Scientist: A binder facing exposed strands and loops has to cover greasy side chains while satisfying the charges and backbone groups between them. Here that surface belongs to elongation factor P from Alphaproteobacteria, and the binder is a nanobody.

The target sequence is: MRRSIETACLAFAAVLPAGGAQAAIPFFNATCPGAIEVHADEGGPIFVNGREARLRRFNDNYYEARSGEVTISLTIRPDGSPDVSYTGKGRANGVCRIKAAPAGGT

The starting nanobody is: ELQLVESGGGLVQAGGSLTVSCAASGFTLSMYGIHWSRQAPGKERELVATINRNGYIFYADTVKGRFTISRDNAKNTLYLQMNSLKPEDTAMYYCARFEGVEDGDSYWGQGTQVTVSG

How are its variants judged?

Colleague: Every structure and binding verdict here is computed, not measured. Each variant is compared with the parent sequence, the best nanobody so far. Mutations are always in the nanobody, and numbering runs sequentially along each chain, without an antibody scheme.

Scientist: What happens with histidine 35 to valine in CDR1, plus arginine 53 to tyrosine and asparagine 54 to phenylalanine in CDR2?

Colleague: Computed binding goes down sharply. In the parent, His35 rests against target Phe47, Asn54 hydrogen-bonds to target Glu42, and Arg53 grazes that glutamate. The variant has no reliable placement. Phenylalanine cannot supply that hydrogen bond, but any of the mutations could be responsible.

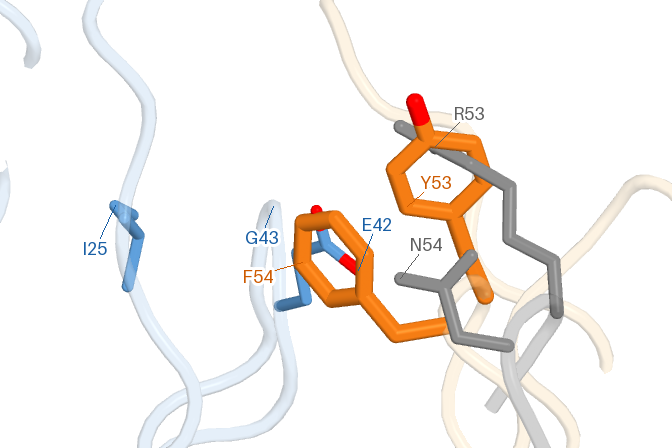
Asparagine 54 to phenylalanine and arginine 53 to tyrosine on the parent's pose, with old side chains gray, new ones orange, and target Ile25, Glu42 and Gly43 blue. Only one of the repeated predictions is pictured each time, with dashes for its possible hydrogen bonds; the text counts only contacts that most of the models share.

Scientist: And phenylalanine 98 to tyrosine with valine 101 to glutamate, in CDR3?

Colleague: That pair is predicted to impair binding. Binder Phe98 covers target Gly43, Gly44, Pro45 and Leu55, while Val101 meets target Leu55, Arg56, Arg57 and Tyr63. Added polarity may suit this patch poorly, though no dependable structure shows it.

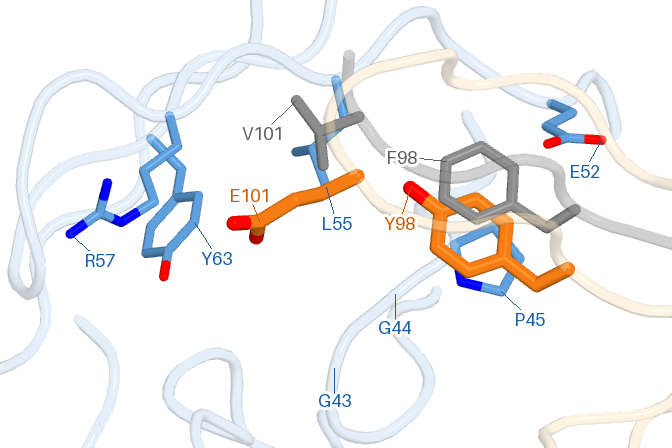
Valine 101 to glutamate and phenylalanine 98 to tyrosine, with target Pro45, Leu55, Arg57 and Tyr63.

Scientist: What about phenylalanine 58 to valine alone?

Colleague: It is predicted to bind far more weakly. This CDR2 ring lies against target Asn29 and His39, both on strands. Valine is probably too short to cover them, although its position is uncertain.

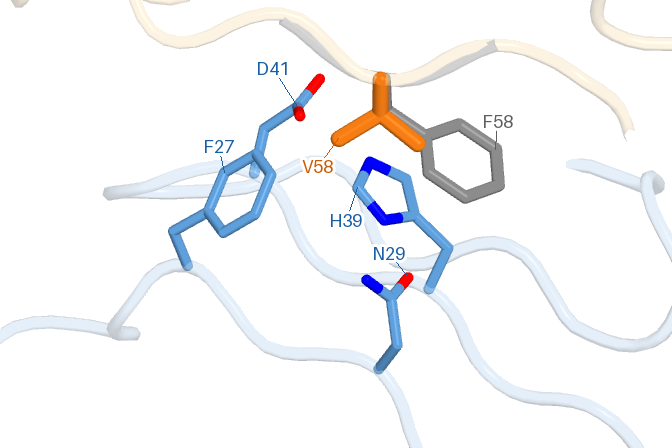
Phenylalanine 58 to valine on the parent's pose, near target Phe27, Asn29 and His39.

Scientist: What does glycine 33 to asparagine do in CDR1?

Colleague: Computed binding goes up, and this becomes the parent sequence. Glycine has no consistent contact, whereas Asn33 hydrogen-bonds to the backbone of target Glu42 and Gly44. The amide plausibly helps by satisfying exposed backbone where a loop joins a strand. Binder Tyr56 also gains contact with target Thr106.

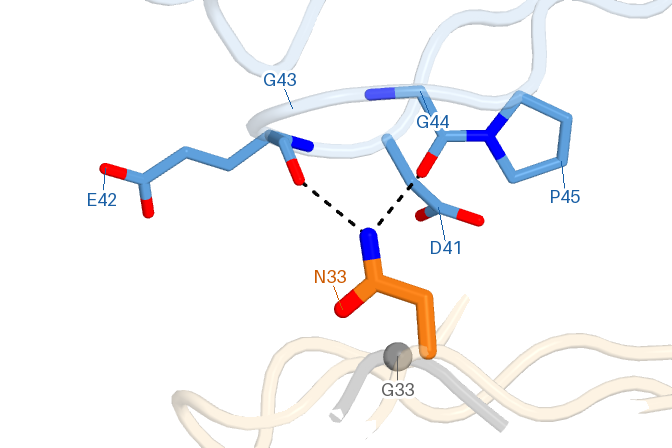
Glycine 33 to asparagine, beside target Asp41 through Pro45.

Scientist: How about tyrosine 56 to asparagine in CDR2, with valine 101 to glycine?

Colleague: Computed binding is about unchanged, so the parent stays. Asn56 still meets target Phe27 but gives up target Gly105 and Thr106, and Gly101 loses valine's packing. Binder Thr50 gains packing against target Asp41, while binder Ser106 loses a backbone hydrogen bond to target Glu52. Neither replaced side chain seems essential.

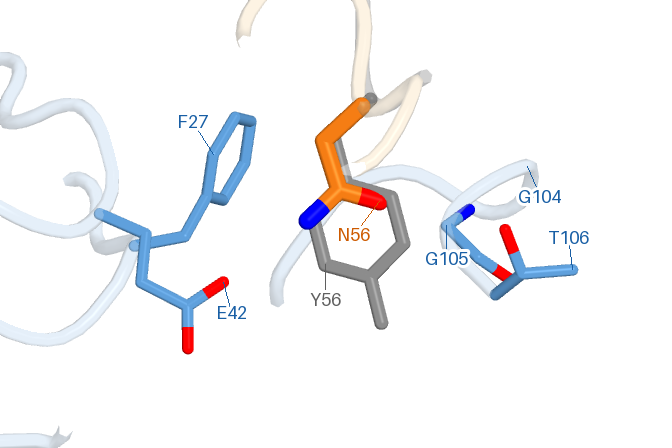
Tyrosine 56 to asparagine, with target Phe27, Gly105 and Thr106.

Scientist: Take phenylalanine 58 to glutamine, valine 101 to tyrosine and glutamate 102 to aspartate.

Colleague: Together they are predicted to impair binding severely, and no trustworthy complex emerges. Binder Glu102 only brushes target Arg57. Losing the Phe58 ring is a reasonable suspect, given the valine result, but tyrosine could also crowd the site of Val101.

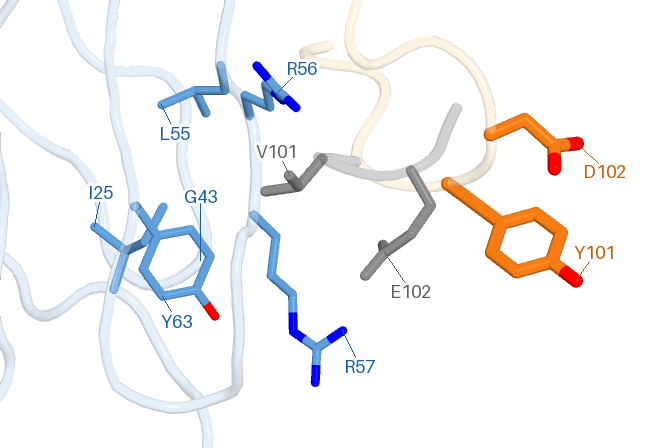
Valine 101 to tyrosine and glutamate 102 to aspartate on the parent's pose, near target Leu55, Arg57 and Tyr63.

Scientist: And phenylalanine 98 to methionine?

Colleague: Computed binding goes down steeply. The parent's ring sits against target Gly44, Pro45 and Leu55, and the variant cannot be placed reliably. Methionine is also hydrophobic, so this surface probably needs a flat, rigid partner.

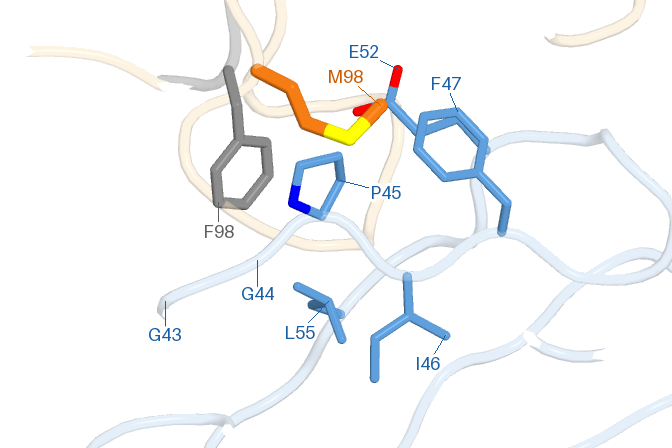
Phenylalanine 98 to methionine on the parent's pose, with target Gly44, Pro45 and Leu55.

Scientist: What of histidine 35 to isoleucine with valine 101 to lysine?

Colleague: This variant is predicted to bind much more weakly. It removes the ring touching target Phe47 and may bring positive charge toward target Arg56 and Arg57. Either could hurt, and its bound arrangement is unresolved.

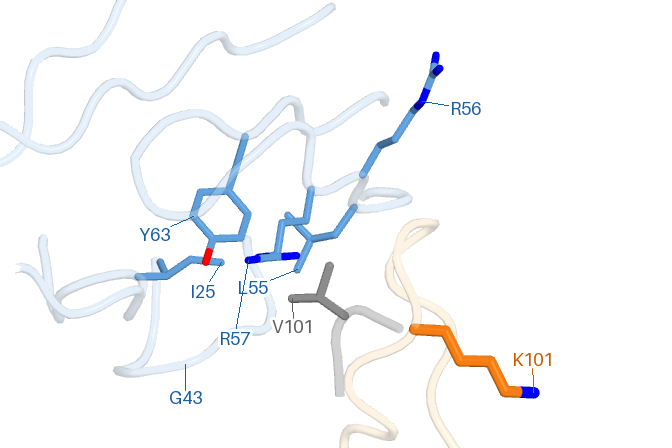
Valine 101 to lysine on the parent's pose, near target Leu55, Arg56 and Arg57.

Scientist: How does phenylalanine 58 to valine fare with binder Asn33 present?

Colleague: Again computed binding goes far down, with no credible placement. The hydrogen bonds from Asn33 apparently cannot make up for the ring's packing against target Asn29 and His39.

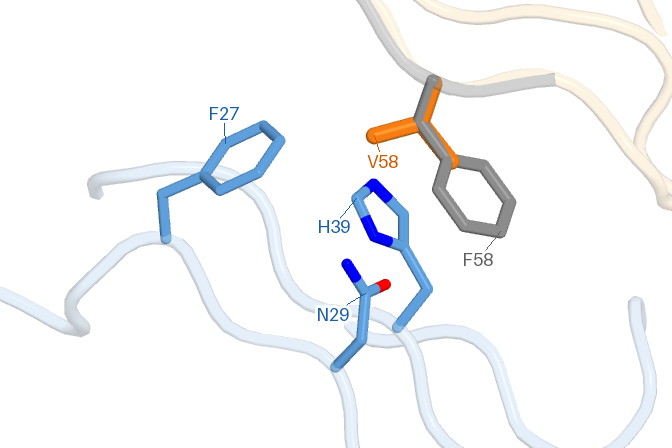
Phenylalanine 58 to valine on the parent's pose, beside target Phe27, Asn29 and His39.

Scientist: And asparagine 54 to histidine with tyrosine 56 to valine?

Colleague: The pair is predicted to improve binding, and both mutations carry forward. His54 keeps the hydrogen bond to target Glu42, and Val56 retains target Phe27 while releasing target Gly105 and Thr106. Binder Thr50 loses its hydrogen bond to target Asp41 and its packing against target Phe47. These contacts don't explain the gain.

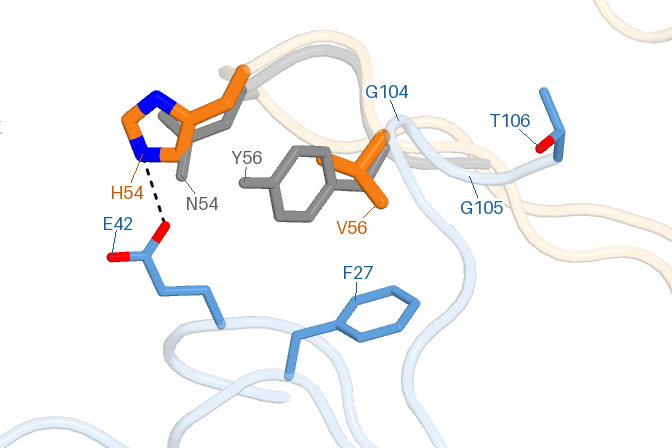
Tyrosine 56 to valine and asparagine 54 to histidine, with target Phe27 and Glu42.

Scientist: What about asparagine 52 to threonine, also in CDR2?

Colleague: On its own, it is predicted to impair binding greatly. Asn52 both touches and hydrogen-bonds to target Asp41. The shorter threonine may miss that bond with nothing in this parent to compensate, though the variant's geometry is uncertain.

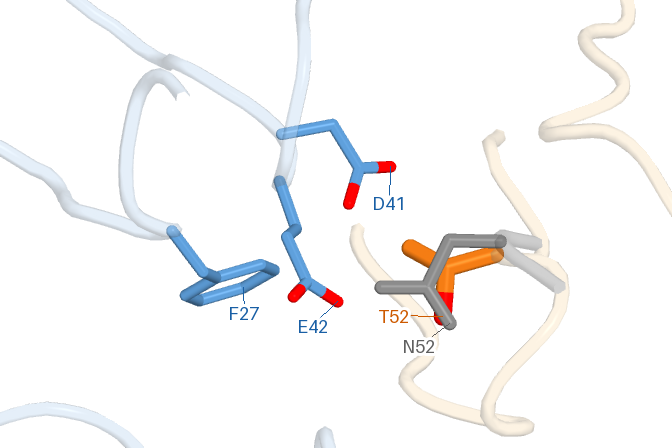
Asparagine 52 to threonine on the parent's pose, near target Phe27, Asp41 and Glu42.

Scientist: Consider asparagine 33 to threonine with valine 56 to tyrosine.

Colleague: Computed binding goes down. Thr33 leans on target Asp41 and Pro45 but lacks asparagine's bonds to the target backbone. Tyr56 regains target Gly105 and Thr106, and binder Arg53 forms a salt bridge with target Glu42. The lost backbone bonds may outweigh those additions, but neither mutation is isolated.

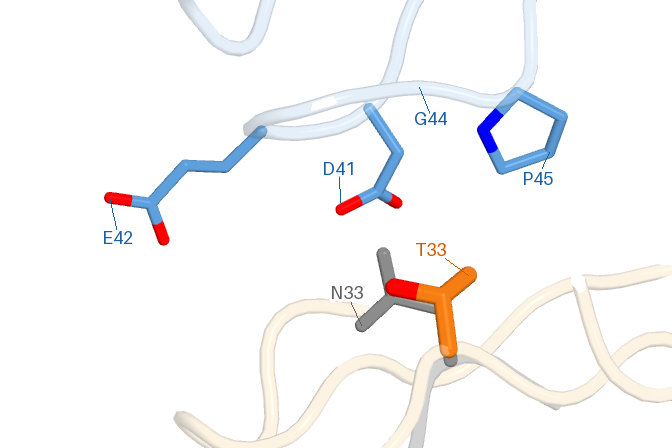
Asparagine 33 to threonine, with target Asp41, Glu42, Gly44 and Pro45.

Scientist: What comes of histidine 35 to tyrosine, asparagine 52 to threonine and glycine 100 to methionine?

Colleague: That variant is predicted to bind more tightly and becomes the parent sequence. Tyr35 keeps target Phe47, reaches target Pro45 and hydrogen-bonds to target Glu52. In CDR3, Met100 covers target Leu55, Arg57 and Tyr63, where glycine has no stable contact, and binder Val101 cedes the leucine and tyrosine.

Thr52 touches target Asp41 without a hydrogen bond, but binder Thr50 now supplies one and packs against target Asp41 and Phe47. Binder Ser106 loses its backbone bond to target Glu52. Since Thr52 alone is harmful, Tyr35, Met100 or both presumably compensate.

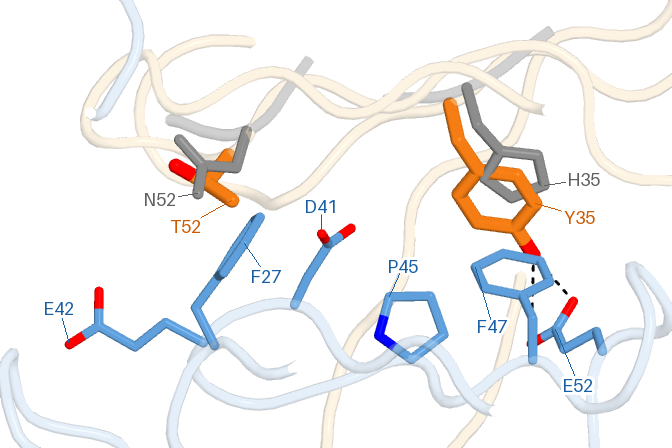
Histidine 35 to tyrosine and asparagine 52 to threonine, with target Asp41, Pro45, Phe47 and Glu52.

Scientist: And glycine 104 to glutamate in CDR3?

Colleague: It is predicted to bind more weakly. Binder Gly104 makes a backbone-to-backbone hydrogen bond with target Leu55, while glutamate finds no lasting partner. Binder Val101 and Asp103 lose their hydrogen bonds to target Arg57, and target Arg56 trades packing with Asp103 for a salt bridge with binder Glu102. Glycine may permit a loop shape that glutamate disfavors.

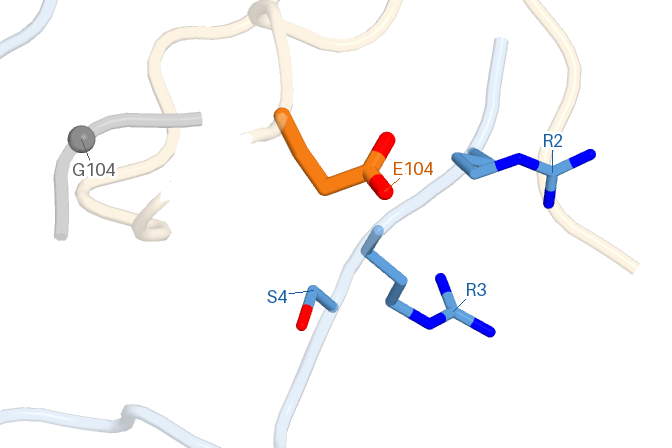
Glycine 104 to glutamate, with the parent laid onto the variant's pose, near target Arg2, Arg3 and Ser4.

Scientist: How about isoleucine 57 to leucine, methionine 100 to glutamine and aspartate 103 to phenylalanine?

Colleague: Computed binding goes down. Gln100 loses methionine's packing, and Phe103 loses aspartate's hold on target Arg56 and the Arg57 backbone. Binder Leu57, in CDR2, only skims target Phe27, which binder Phe58 releases. Binder Val101 gains some packing, but it and Gly104 lose their backbone bonds. Disturbance of CDR3 seems likely, without a single identifiable cause.

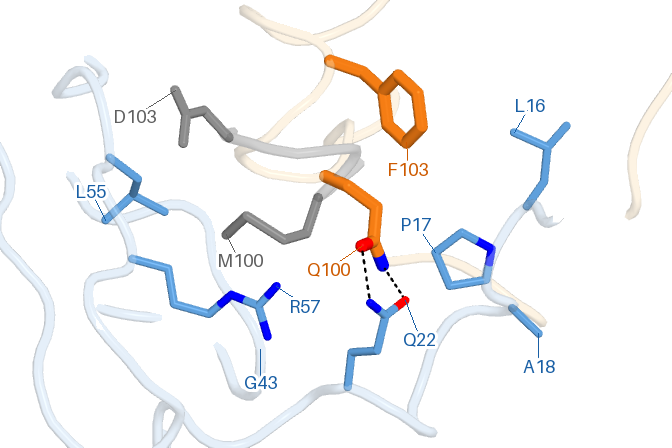
Methionine 100 to glutamine and aspartate 103 to phenylalanine, with target Gln22, Gly43, Leu55 and Arg57.

Scientist: And tyrosine 35 to histidine, arginine 53 to alanine and methionine 100 to leucine?

Colleague: They are predicted to impair binding heavily, leaving no reliable complex. Binder Arg53 hardly reaches target Ala21, whereas Tyr35 and Met100 are well engaged. Histidine may forfeit tyrosine's reach to target Pro45 and Glu52, but this variant cannot separate the effects.

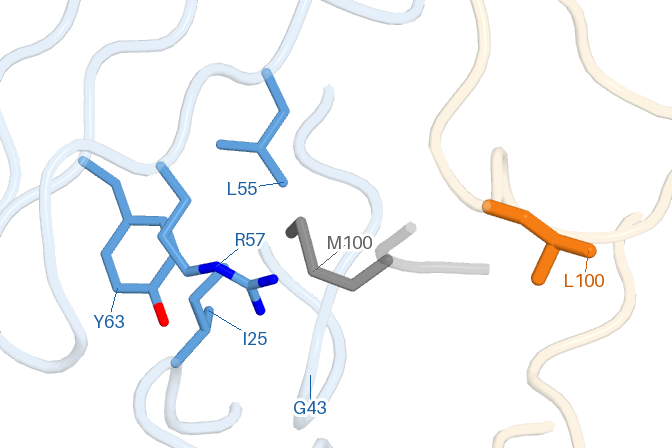
Methionine 100 to leucine on the parent's pose, near target Leu55, Arg57 and Tyr63.

Scientist: What about histidine 54 to tyrosine with glycine 104 to tryptophan?

Colleague: Computed binding goes down a long way. Tyr54 packs against target Glu42, which histidine now only grazes. Trp104 meets target Arg54 but loses the backbone bond to target Leu55, and binder Val101 and Asp103 again lose their bonds to target Arg57. The resemblance to the glutamate variant suggests that replacing glycine contributes.

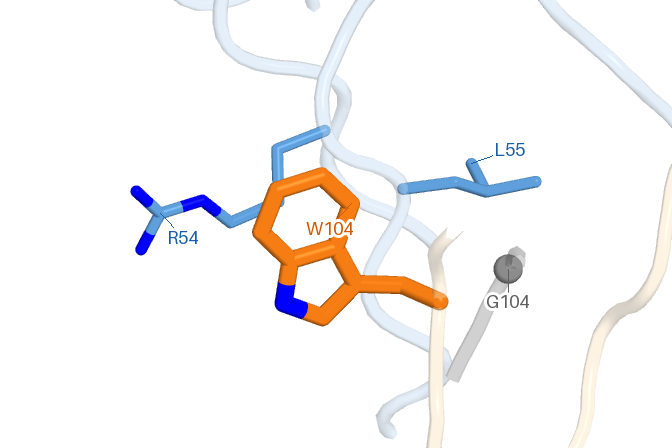
Glycine 104 to tryptophan, with the parent laid onto the variant's pose, beside target Arg54 and Leu55.

Scientist: And methionine 100 to leucine alone?

Colleague: Predicted binding stays about level, and the parent keeps methionine. Leucine still covers target Leu55 and Tyr63, though not Arg57. Binder Glu102 gains a backbone bond to that arginine as binder Asp103 loses its contacts. Either hydrophobic side chain seems adequate, which points to position 35 or 53 in the earlier leucine-containing variant.

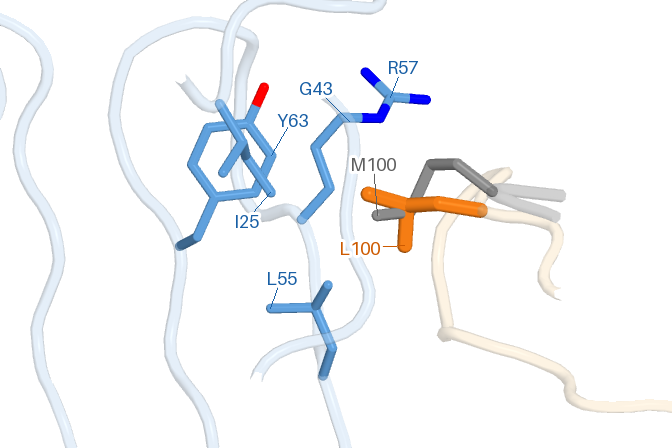
Methionine 100 to leucine, with target Leu55, Arg57 and Tyr63.

Scientist: Which sequence comes out best overall?

Colleague: The one carrying Asn33, Tyr35, Thr52, His54, Val56 and Met100. It has a confidently modelled interface and is predicted to bind far more tightly than the start.

Its sequence is: ELQLVESGGGLVQAGGSLTVSCAASGFTLSMYNIYWSRQAPGKERELVATITRHGVIFYADTVKGRFTISRDNAKNTLYLQMNSLKPEDTAMYYCARFEMVEDGDSYWGQGTQVTVSG

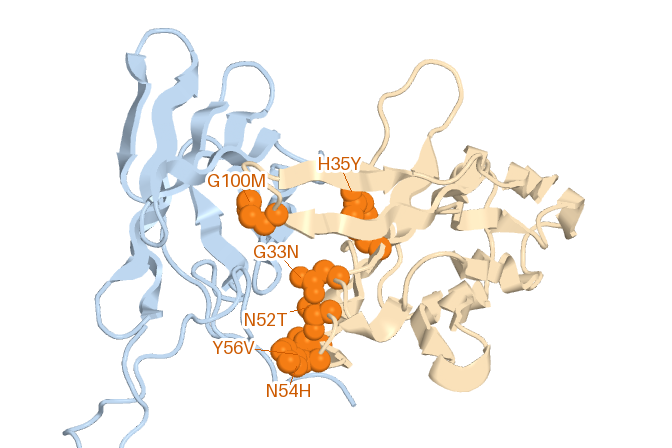
The whole final complex, with the target pale blue, the binder pale orange and side chains that differ from the start as orange spheres.

Scientist: So what does this target want from a binder?

Colleague: The predictions favor aromatic rings at binder positions 58, against target Phe27 and His39, and 98, against target Gly44, Pro45 and Leu55. They also favor tyrosine at 35, spanning target Pro45, Phe47 and Glu52, together with methionine or leucine at 100 over target Leu55 and Tyr63. A small valine suffices at 56.

Around that packing, they favor asparagine at 33 for the backbone of target Glu42 and Gly44, a hydrogen-bond donor at 50 or 52 for target Asp41, and glycine at 104 so that CDR3 can pair with the target's Leu55 strand. In the framework, binder Glu44 forms a salt bridge with target Arg51 and binder Leu47 meets target Phe47 and Gly50, though no variant tests either.

They disfavor removing the rings at 58 or 98, putting a bulky or charged side chain at 104, and dropping the hydrogen bond at 52 without compensation. Less certainly, since those mutations come only in combinations, they disfavor aliphatic residues at 35 and charges at 101.